# Reviewing a minibinder against a DUF7079 domain-containing protein

The binder covers a largely helical surface of the target, a DUF7079 domain-containing protein, where arginines border aromatic and aliphatic side chains. The starting design has 63 residues and meets this surface mainly with two helices.

Target: MDAQTLVDERGELWLALAPLWLEREPKETDYARMVEVIQRHDLSVQELEWVFRLELAPVLSRQQMSVASEWRHFDDHKLMRLLVAHNLRLKGWRRKTWALFSGLTTIMARHRWNELMERVLIARGETLS

Starting binder: QHLSPDDQADIIMMLYMLIAAKESGDSDGFEEADAPATGFADFLAAALQDDDDDDLDDFFDDD

Folding the sequences together gives this model.
């Protein structure tokens, strides 16, 4: 898979979800926008969990640690390059390793992710699992 | 042993997270670091082994 295919398949989703790692707490309108983007991607809740744990968290938690103080917005072009670079390598033993680290990389955003997933399940007419 | 720049950056981040978890660790922080510490050792071993013969396998297959 090449970089352009990742951008085409995931780029919108990644940039929509990145604000989960920002300092500012998401408002209801932010969650509603994220749900809308998620619904345009044909992904199960379990698939979304792995996008969160493996595709996003390693990149965004690192950006959060690197931009030391006020974390108010991302440079979308830089973030996209970092996401593509990470995800091109995310296979085999690297994928397994990041899965083991997912408890650490998701700490800062897990509660917001849970809030988002509750809204996704409601929008899909599903019971929270 | 040649680690790619991207693998080096990942190792640094992993070490930082393990150290931070241990320093914040009462009992709970320590347990959260055990699985990642095992994963870090495996990552380093695999990276030094020059592993990658997965060139066209199933890197985009979705279950």
């Amino acid at each position: 898979m090449d970089a352009q295919t990742l951008v085409d398949e995931r780029g919108e989703l990644w940039l929509a979800l990145a604000p989960l790692w920002l300092e500012r707490e998401p408002k209801e309108t932010d969650y509603a926008r994220m749900v809308e983007v998620i619904q345009r991607h044909d992904l199960s809740v379990q698939e979304l969990e792995w996008v969160f744990r493996l595709e996003l968290a390693p990149v965004l938690s690192r950006q959060q640690m690197s931009v030391a103080s006020e974390w108010r917005h991302f440079d979308d072009h830089k973030l996209m390059r970092l996401l593509v670079a990470h995800n091109l390598r995310l296979k085999g033993w690297r994928r397994k390793t990041w899965a083991l680290f997912s408890g650490l990389t998701t700490i800062m955003a897990r509660h917001r992710w849970n809030e988002l997933m509750e809204r996704v399940l409601i929008a899909r007419g599903e019971t929270l699992s | 042993q040649h680690l790619s720049p991207d693998d080096q950056a990942d190792i640094i981040m992993m070490l930082y997270m393990l150290i931070a978890a241990k320093e914040s660790g009462d009992s709970d922080g320590f347990e959260e670091a055990d699985a990642p510490a095992t994963g870090f050792a495996d990552f380093l071993a695999a990276a030094l082994q020059d592993d990658d013969d997965d060139d066209l396998d199933d890197f985009f297959d979705d279950d």

All structures and outcomes here are computed, not measured. Each candidate is compared with the parent, the best design so far, and every substitution is in the binder.

## 1. Positions 13 and 39

With aspartate in place of Met13 and lysine in place of Gly39, the binder is predicted to grip more tightly. Met13 lay across the target's Pro58, Ser61, Arg62, Met65 and Trp98, whereas aspartate forms a salt bridge with Arg62. Lys39 rests on the target's Leu100, which glycine only grazed. The pose also shifts, so credit is hard to assign. Both substitutions carry forward.

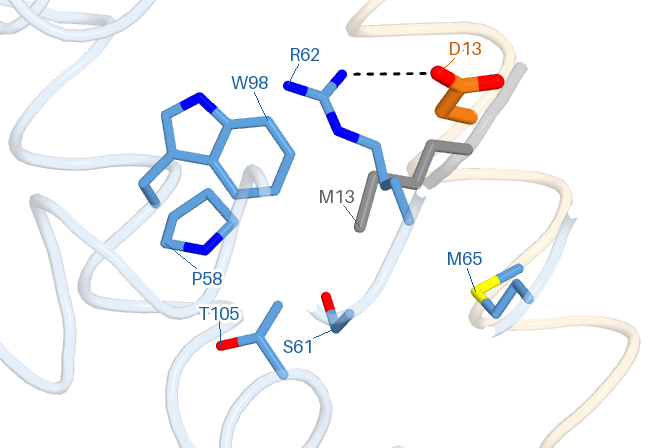
Aspartate in place of Met13 near the target's Arg62, Met65 and Trp98, with the old side chain gray, the new one orange and target residues blue. Here and below, any dashes link polar atoms that lie close in one sampled model; the text counts only contacts that most of the models share.

## 2. Positions 20 and 56

Valine in place of Ala20 and isoleucine in place of Leu56 leave the binder likely on par with the parent. Position 20 still has no stable contact, and Ile56 reaches the target's Lys96 without evident benefit. Neither is kept.

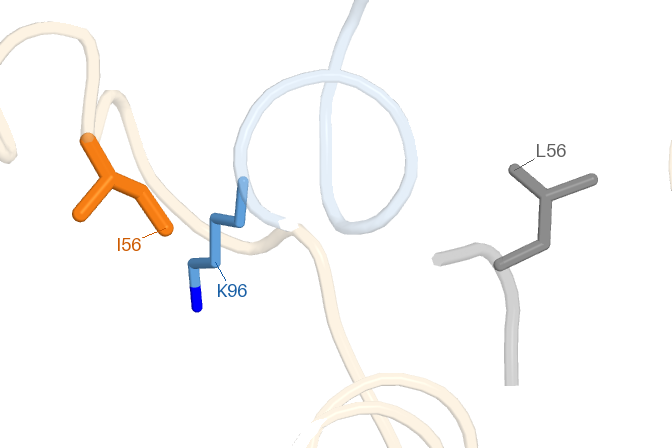
Isoleucine in place of Leu56 by the target's Lys96, with the old binder laid onto the new pose.

## 3. Positions 7 and 43

Introducing tyrosine in place of Asp7 and valine in place of Phe43 greatly loosens the predicted grip, and no reliable pose emerges. Tyrosine cannot reproduce Asp7's salt bridges to the target's Arg89 and Arg94. Valine may be too short to replace the ring against the target's Lys96 and Leu100. The parent stays.

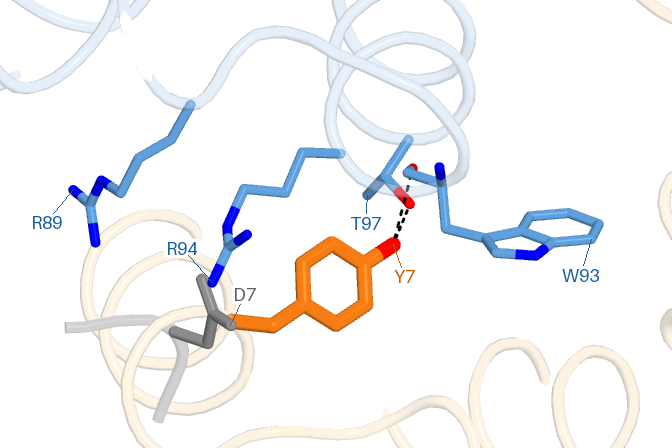
Tyrosine in place of Asp7, with the target's Arg89, Trp93 and Arg94.

## 4. Positions 10 and 32

Threonine in place of Asp10 and proline in place of Glu32 yield a binder expected to hold far less firmly, with no dependable pose. The charge that paired with the target's Arg62 and Arg89 is gone, and proline may distort the second helix where it meets the target's Gly103 and Leu104. Both are dropped.

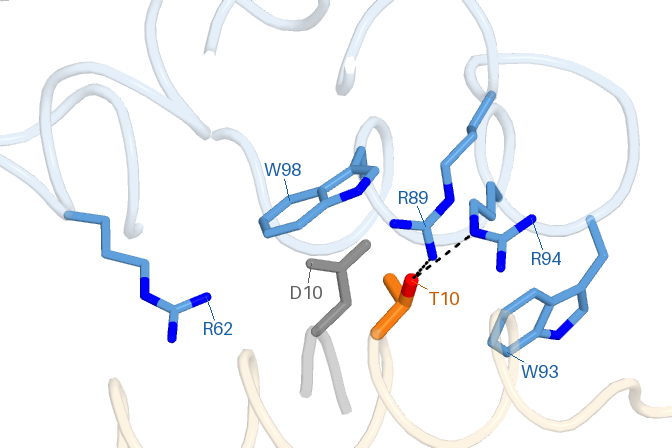
Threonine in place of Asp10, with the target's Arg62, Arg89 and Trp98.

## 5. Positions 39 and 53

The form with valine in place of Lys39 and glutamate in place of Asp53 is modelled as gripping much less tightly, its placement uncertain. Branched valine may suit the helix beside the target's Leu100 poorly. Glutamate keeps the charge that paired with the target's Arg94 but changes its reach. The parent stands.

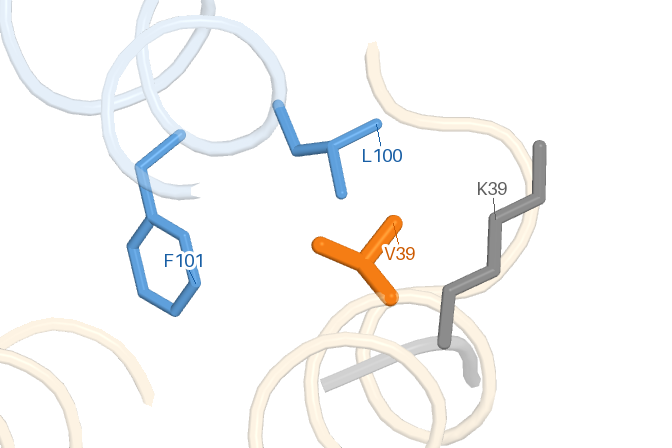
Valine in place of Lys39, with the target's Leu100 and Phe101.

## 6. Positions 39 and 40

Glutamate in place of Lys39 and leucine in place of Phe40 make the binder likely looser than the parent, without a trustworthy pose. One reverses the charge beside the target's Leu100, and the other removes a ring from the target's Thr97 and Phe101. Either could be responsible, and neither is kept.

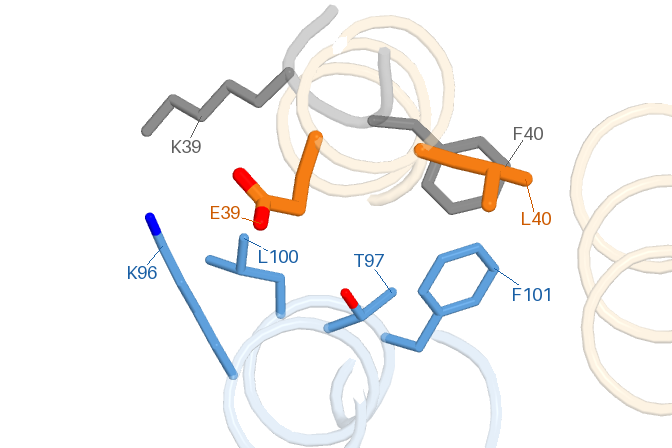
Glutamate in place of Lys39 and leucine in place of Phe40, with the target's Thr97, Leu100 and Phe101.

## 7. Positions 3 and 39

Putting alanine in place of Leu3 and proline in place of Lys39 sharply weakens the predicted grip and leaves the pose unresolved. Alanine offers the target's Trp93 less surface than leucine did, while proline probably disrupts the helix facing the target's Leu100. The parent remains.

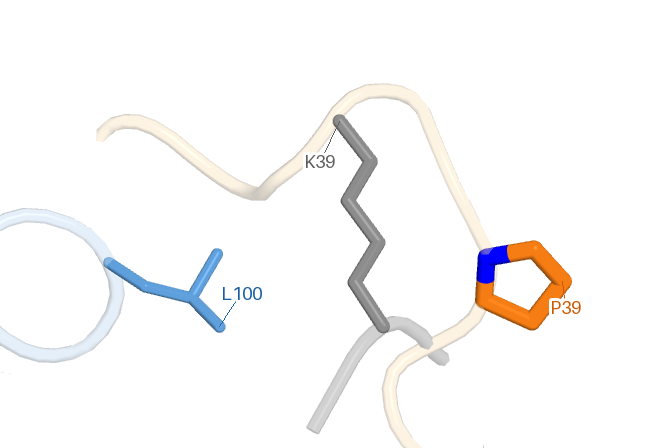
Proline in place of Lys39 by the target's Leu100, with the candidate laid onto the parent's pose.

## 8. Positions 3 and 18

Isoleucine in place of Leu3 and alanine in place of Leu18 give a binder computed to hold far less firmly, with no convincing pose. Isoleucine reshapes the side chain that met the target's Trp93. Alanine, perhaps more importantly, removes nonpolar bulk from the target's Phe101. Both are discarded.

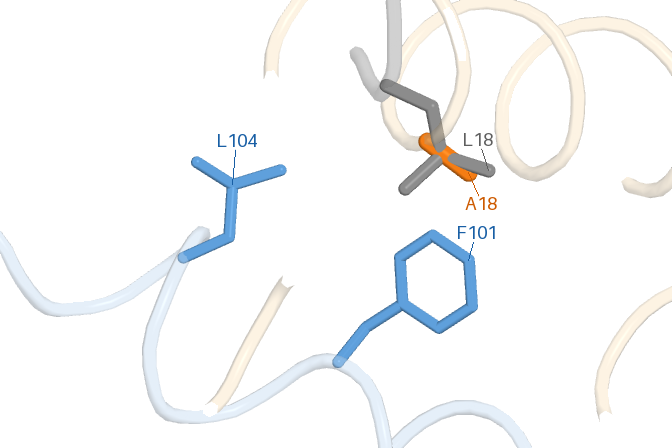
Alanine in place of Leu18, with the target's Phe101 and Leu104.

## 9. Positions 29, 32 and 60

With isoleucine in place of Gly29, leucine in place of Glu32 and alanine in place of Phe60, the binder is predicted to grip more tightly. Ile29 settles against the target's Ile107, which glycine scarcely reached. Leu32 keeps the contacts with the target's Gly103 and Leu104 and adds Ile107. Position 60 stays off the interface, so better nonpolar matching at 29 and 32 is the plausible explanation. All three carry forward.

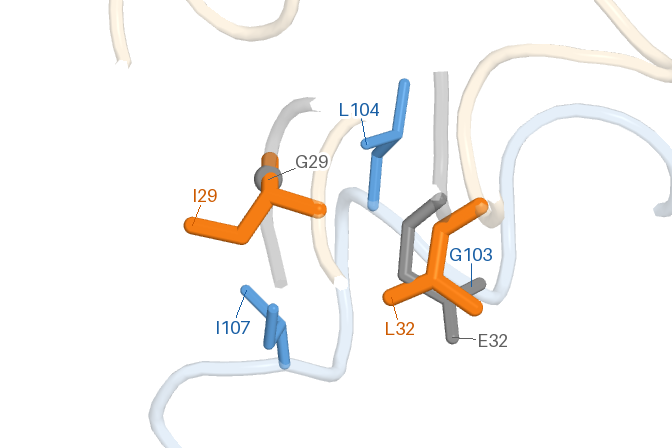
Leucine in place of Glu32 and isoleucine in place of Gly29, with the target's Gly103, Leu104 and Ile107.

## 10. Positions 6, 13 and 53

Glutamate in place of Asp6, serine in place of Asp13 and valine in place of Asp53 leave the binder likely looser than the parent. Glu6 still touches the target's Arg89, and position 53 now lacks a stable contact with either residue. Serine reduces the salt bridge with the target's Arg62 to a hydrogen bond, a plausible cost, though packing on the target's Trp93 and Thr97 also changes. None is kept.

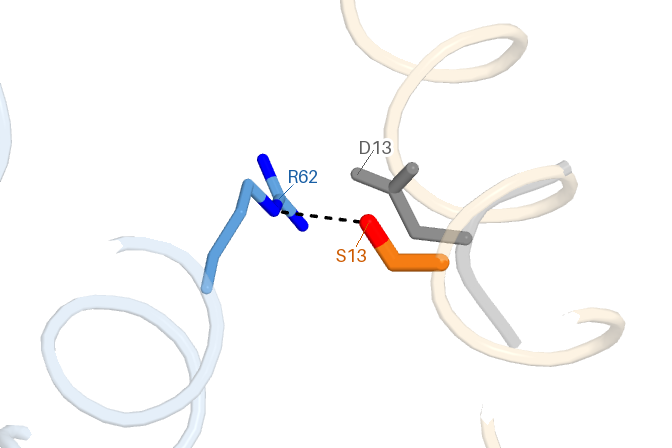
Serine in place of Asp13, with the target's Arg62.

## 11. Positions 10 and 17

Introducing alanine in place of Asp10 and isoleucine in place of Met17 leaves the predicted grip about unchanged. The pose shifts: Ala10 trades salt bridges for packing on the target's Trp93 and Arg94, while the binder's Asp13 picks up the target's Arg89. Ile17 leaves the target's Thr105 and gains Met65, Phe101 and Leu104. These gains may offset the losses, so lost charge alone need not explain candidate 4. The parent stays.

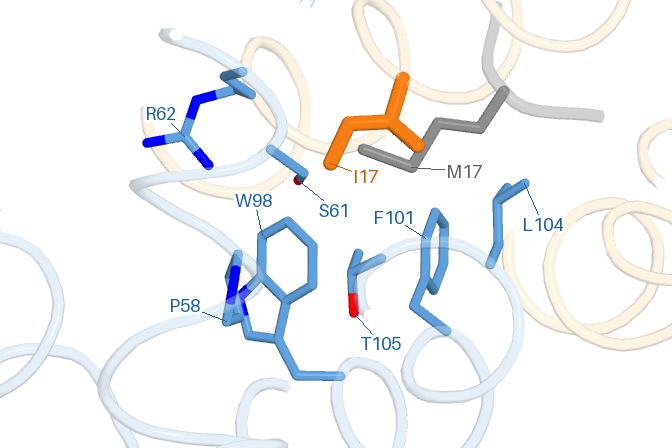
Isoleucine in place of Met17, with the target's Arg62, Trp98, Phe101, Leu104 and Thr105.

## 12. Positions 33, 40 and 56

Glycine in place of Ala33, tyrosine in place of Phe40 and phenylalanine in place of Leu56 yield a binder expected to hold far less firmly, with no settled pose. Glycine removes a methyl group from the target's Leu104 and may destabilize the helix. Tyrosine adds a hydroxyl near the target's Thr97 and Phe101, where it may fit poorly. Leu56 only brushed the target's Trp93 and Lys96. All are dropped.

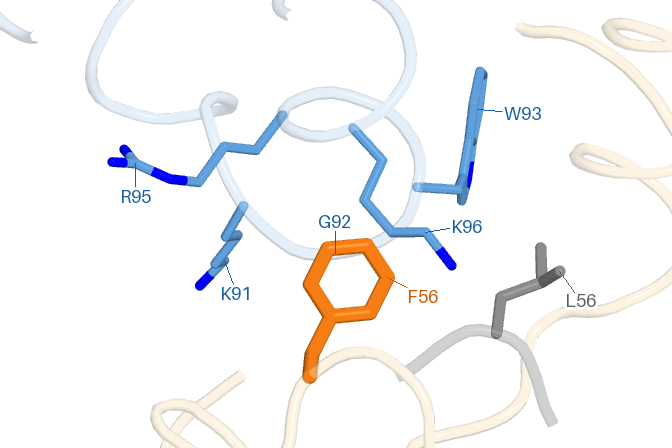
Phenylalanine in place of Leu56 near the target's Trp93 and Lys96, with the candidate laid onto the parent's pose.

## 13. Positions 16 and 36

The form with phenylalanine in place of Tyr16 and threonine in place of Pro36 is modelled as gripping more tightly. Position 16 has no stable contact, and Thr36 meets the target's Leu100 and Phe101 as proline did. The binder's Leu32 and Ala33 each lose some packing, so contacts do not explain the gain. Removing proline may steady the helix. Both carry forward.

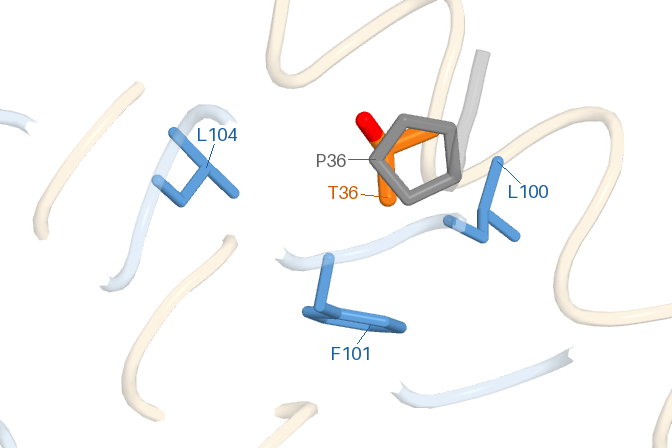
Threonine in place of Pro36, with the target's Leu100, Phe101 and Leu104.

## 14. Positions 18 and 55

Glutamate in place of Leu18 and tyrosine in place of Asp55 make the binder likely far looser than the parent, with no credible pose. Asp55 only skimmed the target's Gly92 and Lys96. The likelier problem is a charge replacing leucine against the target's nonpolar Phe101, consistent with candidate 8. Neither is kept.

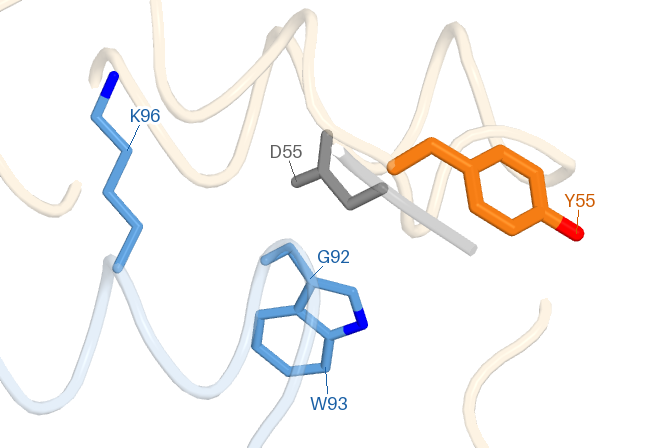
Tyrosine in place of Asp55, with the target's Gly92, Trp93 and Lys96.

## 15. Positions 12 and 43

Putting arginine in place of Ile12 and isoleucine in place of Phe43 improves the predicted grip. Position 12 remains off the interface. Ile43 keeps the target's Lys96 and trades Thr97 and Leu100 for Trp93, which the binder's Leu44 now also reaches. Fuller coverage of that tryptophan may explain the gain. Both carry forward.

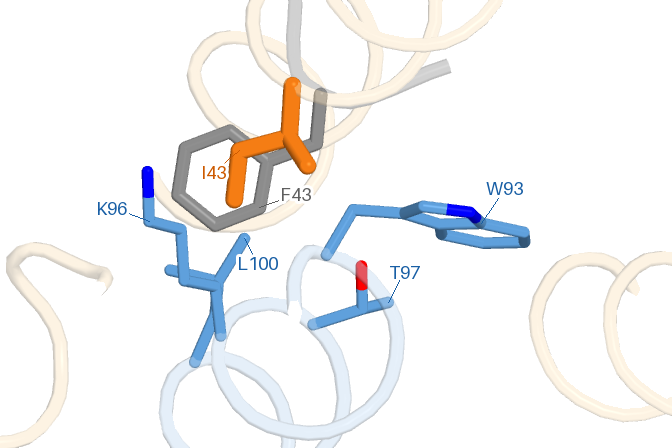
Isoleucine in place of Phe43, with the target's Trp93, Lys96, Thr97 and Leu100.

## 16. Positions 1, 5 and 20

Arginine in place of Gln1, glycine in place of Pro5 and valine in place of Ala20 give a binder computed to hold less firmly. Only Val20 touches the target, at Met65. Other contacts rearrange, with the binder's Leu3 leaving the target's Trp93 and Asp7 losing the target's Arg89. Since candidate 2 tolerated Val20, the changes near the N-terminus may be responsible. The parent stands.

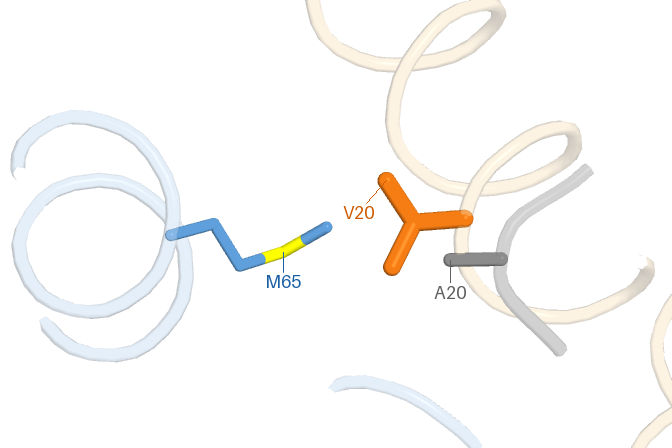
Valine in place of Ala20, with the target's Met65.

## 17. Positions 32 and 44

With phenylalanine in place of Leu32 and glycine in place of Leu44, the binder is predicted to grip much less tightly. Phe32 retains the target's Gly103 and Leu104, but glycine gives up Trp93 and may weaken the helix. The binder's Ile29 and Ile43 also lose the target's Ile107 and Lys96, respectively. Both substitutions are discarded.

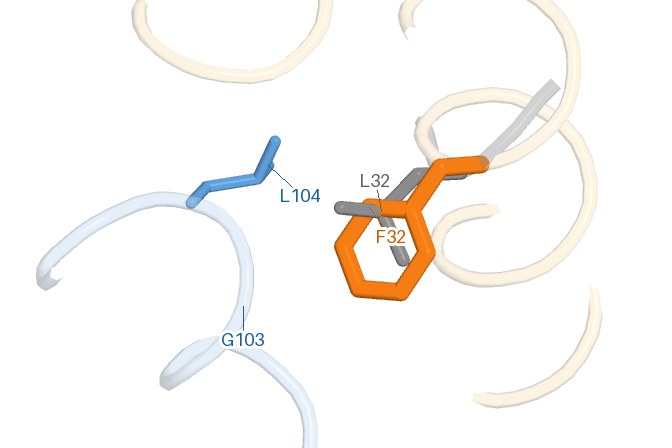
Phenylalanine in place of Leu32, with the target's Gly103 and Leu104.

## The resulting design

Candidate 15 is the best overall, combining the substitutions of candidates 1, 9, 13 and 15. It has a confidently modelled interface and is predicted to bind far more tightly than the starting design.

Final binder: QHLSPDDQADIRDMLFMLIAAKESGDSDIFELADATATKFADILAAALQDDDDDDLDDFADDD

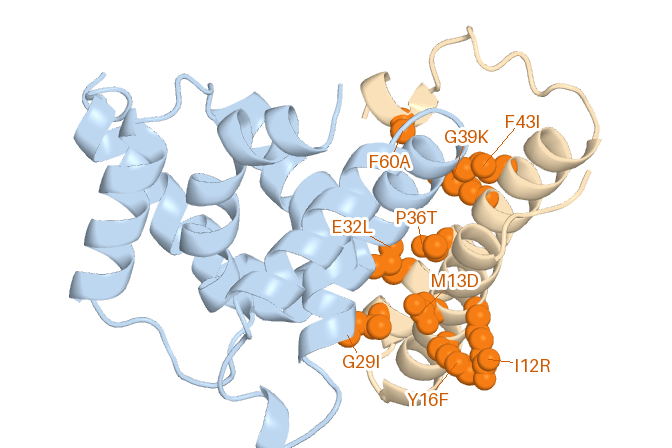
The final complex, with the target pale blue, the binder pale orange and side chains that differ from the start as orange spheres.

## What this target wants

Because substitutions always came in groups, preferences at single positions are inferences. On the binder's first helix, the predictions favor aspartates at 7, 10 and 13 facing the target's Arg62, Arg89 and Arg94, although Asp10 appears replaceable when other contacts compensate. Nonpolar Met14, Met17 and Leu18 cover the target's Trp98 and Phe101 between them.

On the second helix, they favor aliphatic side chains at 29 and 32 for the target's Gly103, Leu104 and Ile107, followed by Thr36, Lys39 and Phe40 over the target's Thr97, Leu100 and Phe101. The binder's Leu3, Ile43, Leu44 and Ala47 gather around the target's Trp93.

The predictions argue against new prolines or glycines in the second helix, a small or charged residue at 18, and removing the charge at 7 or 13. Extra contacts alone do not ensure a tighter predicted grip.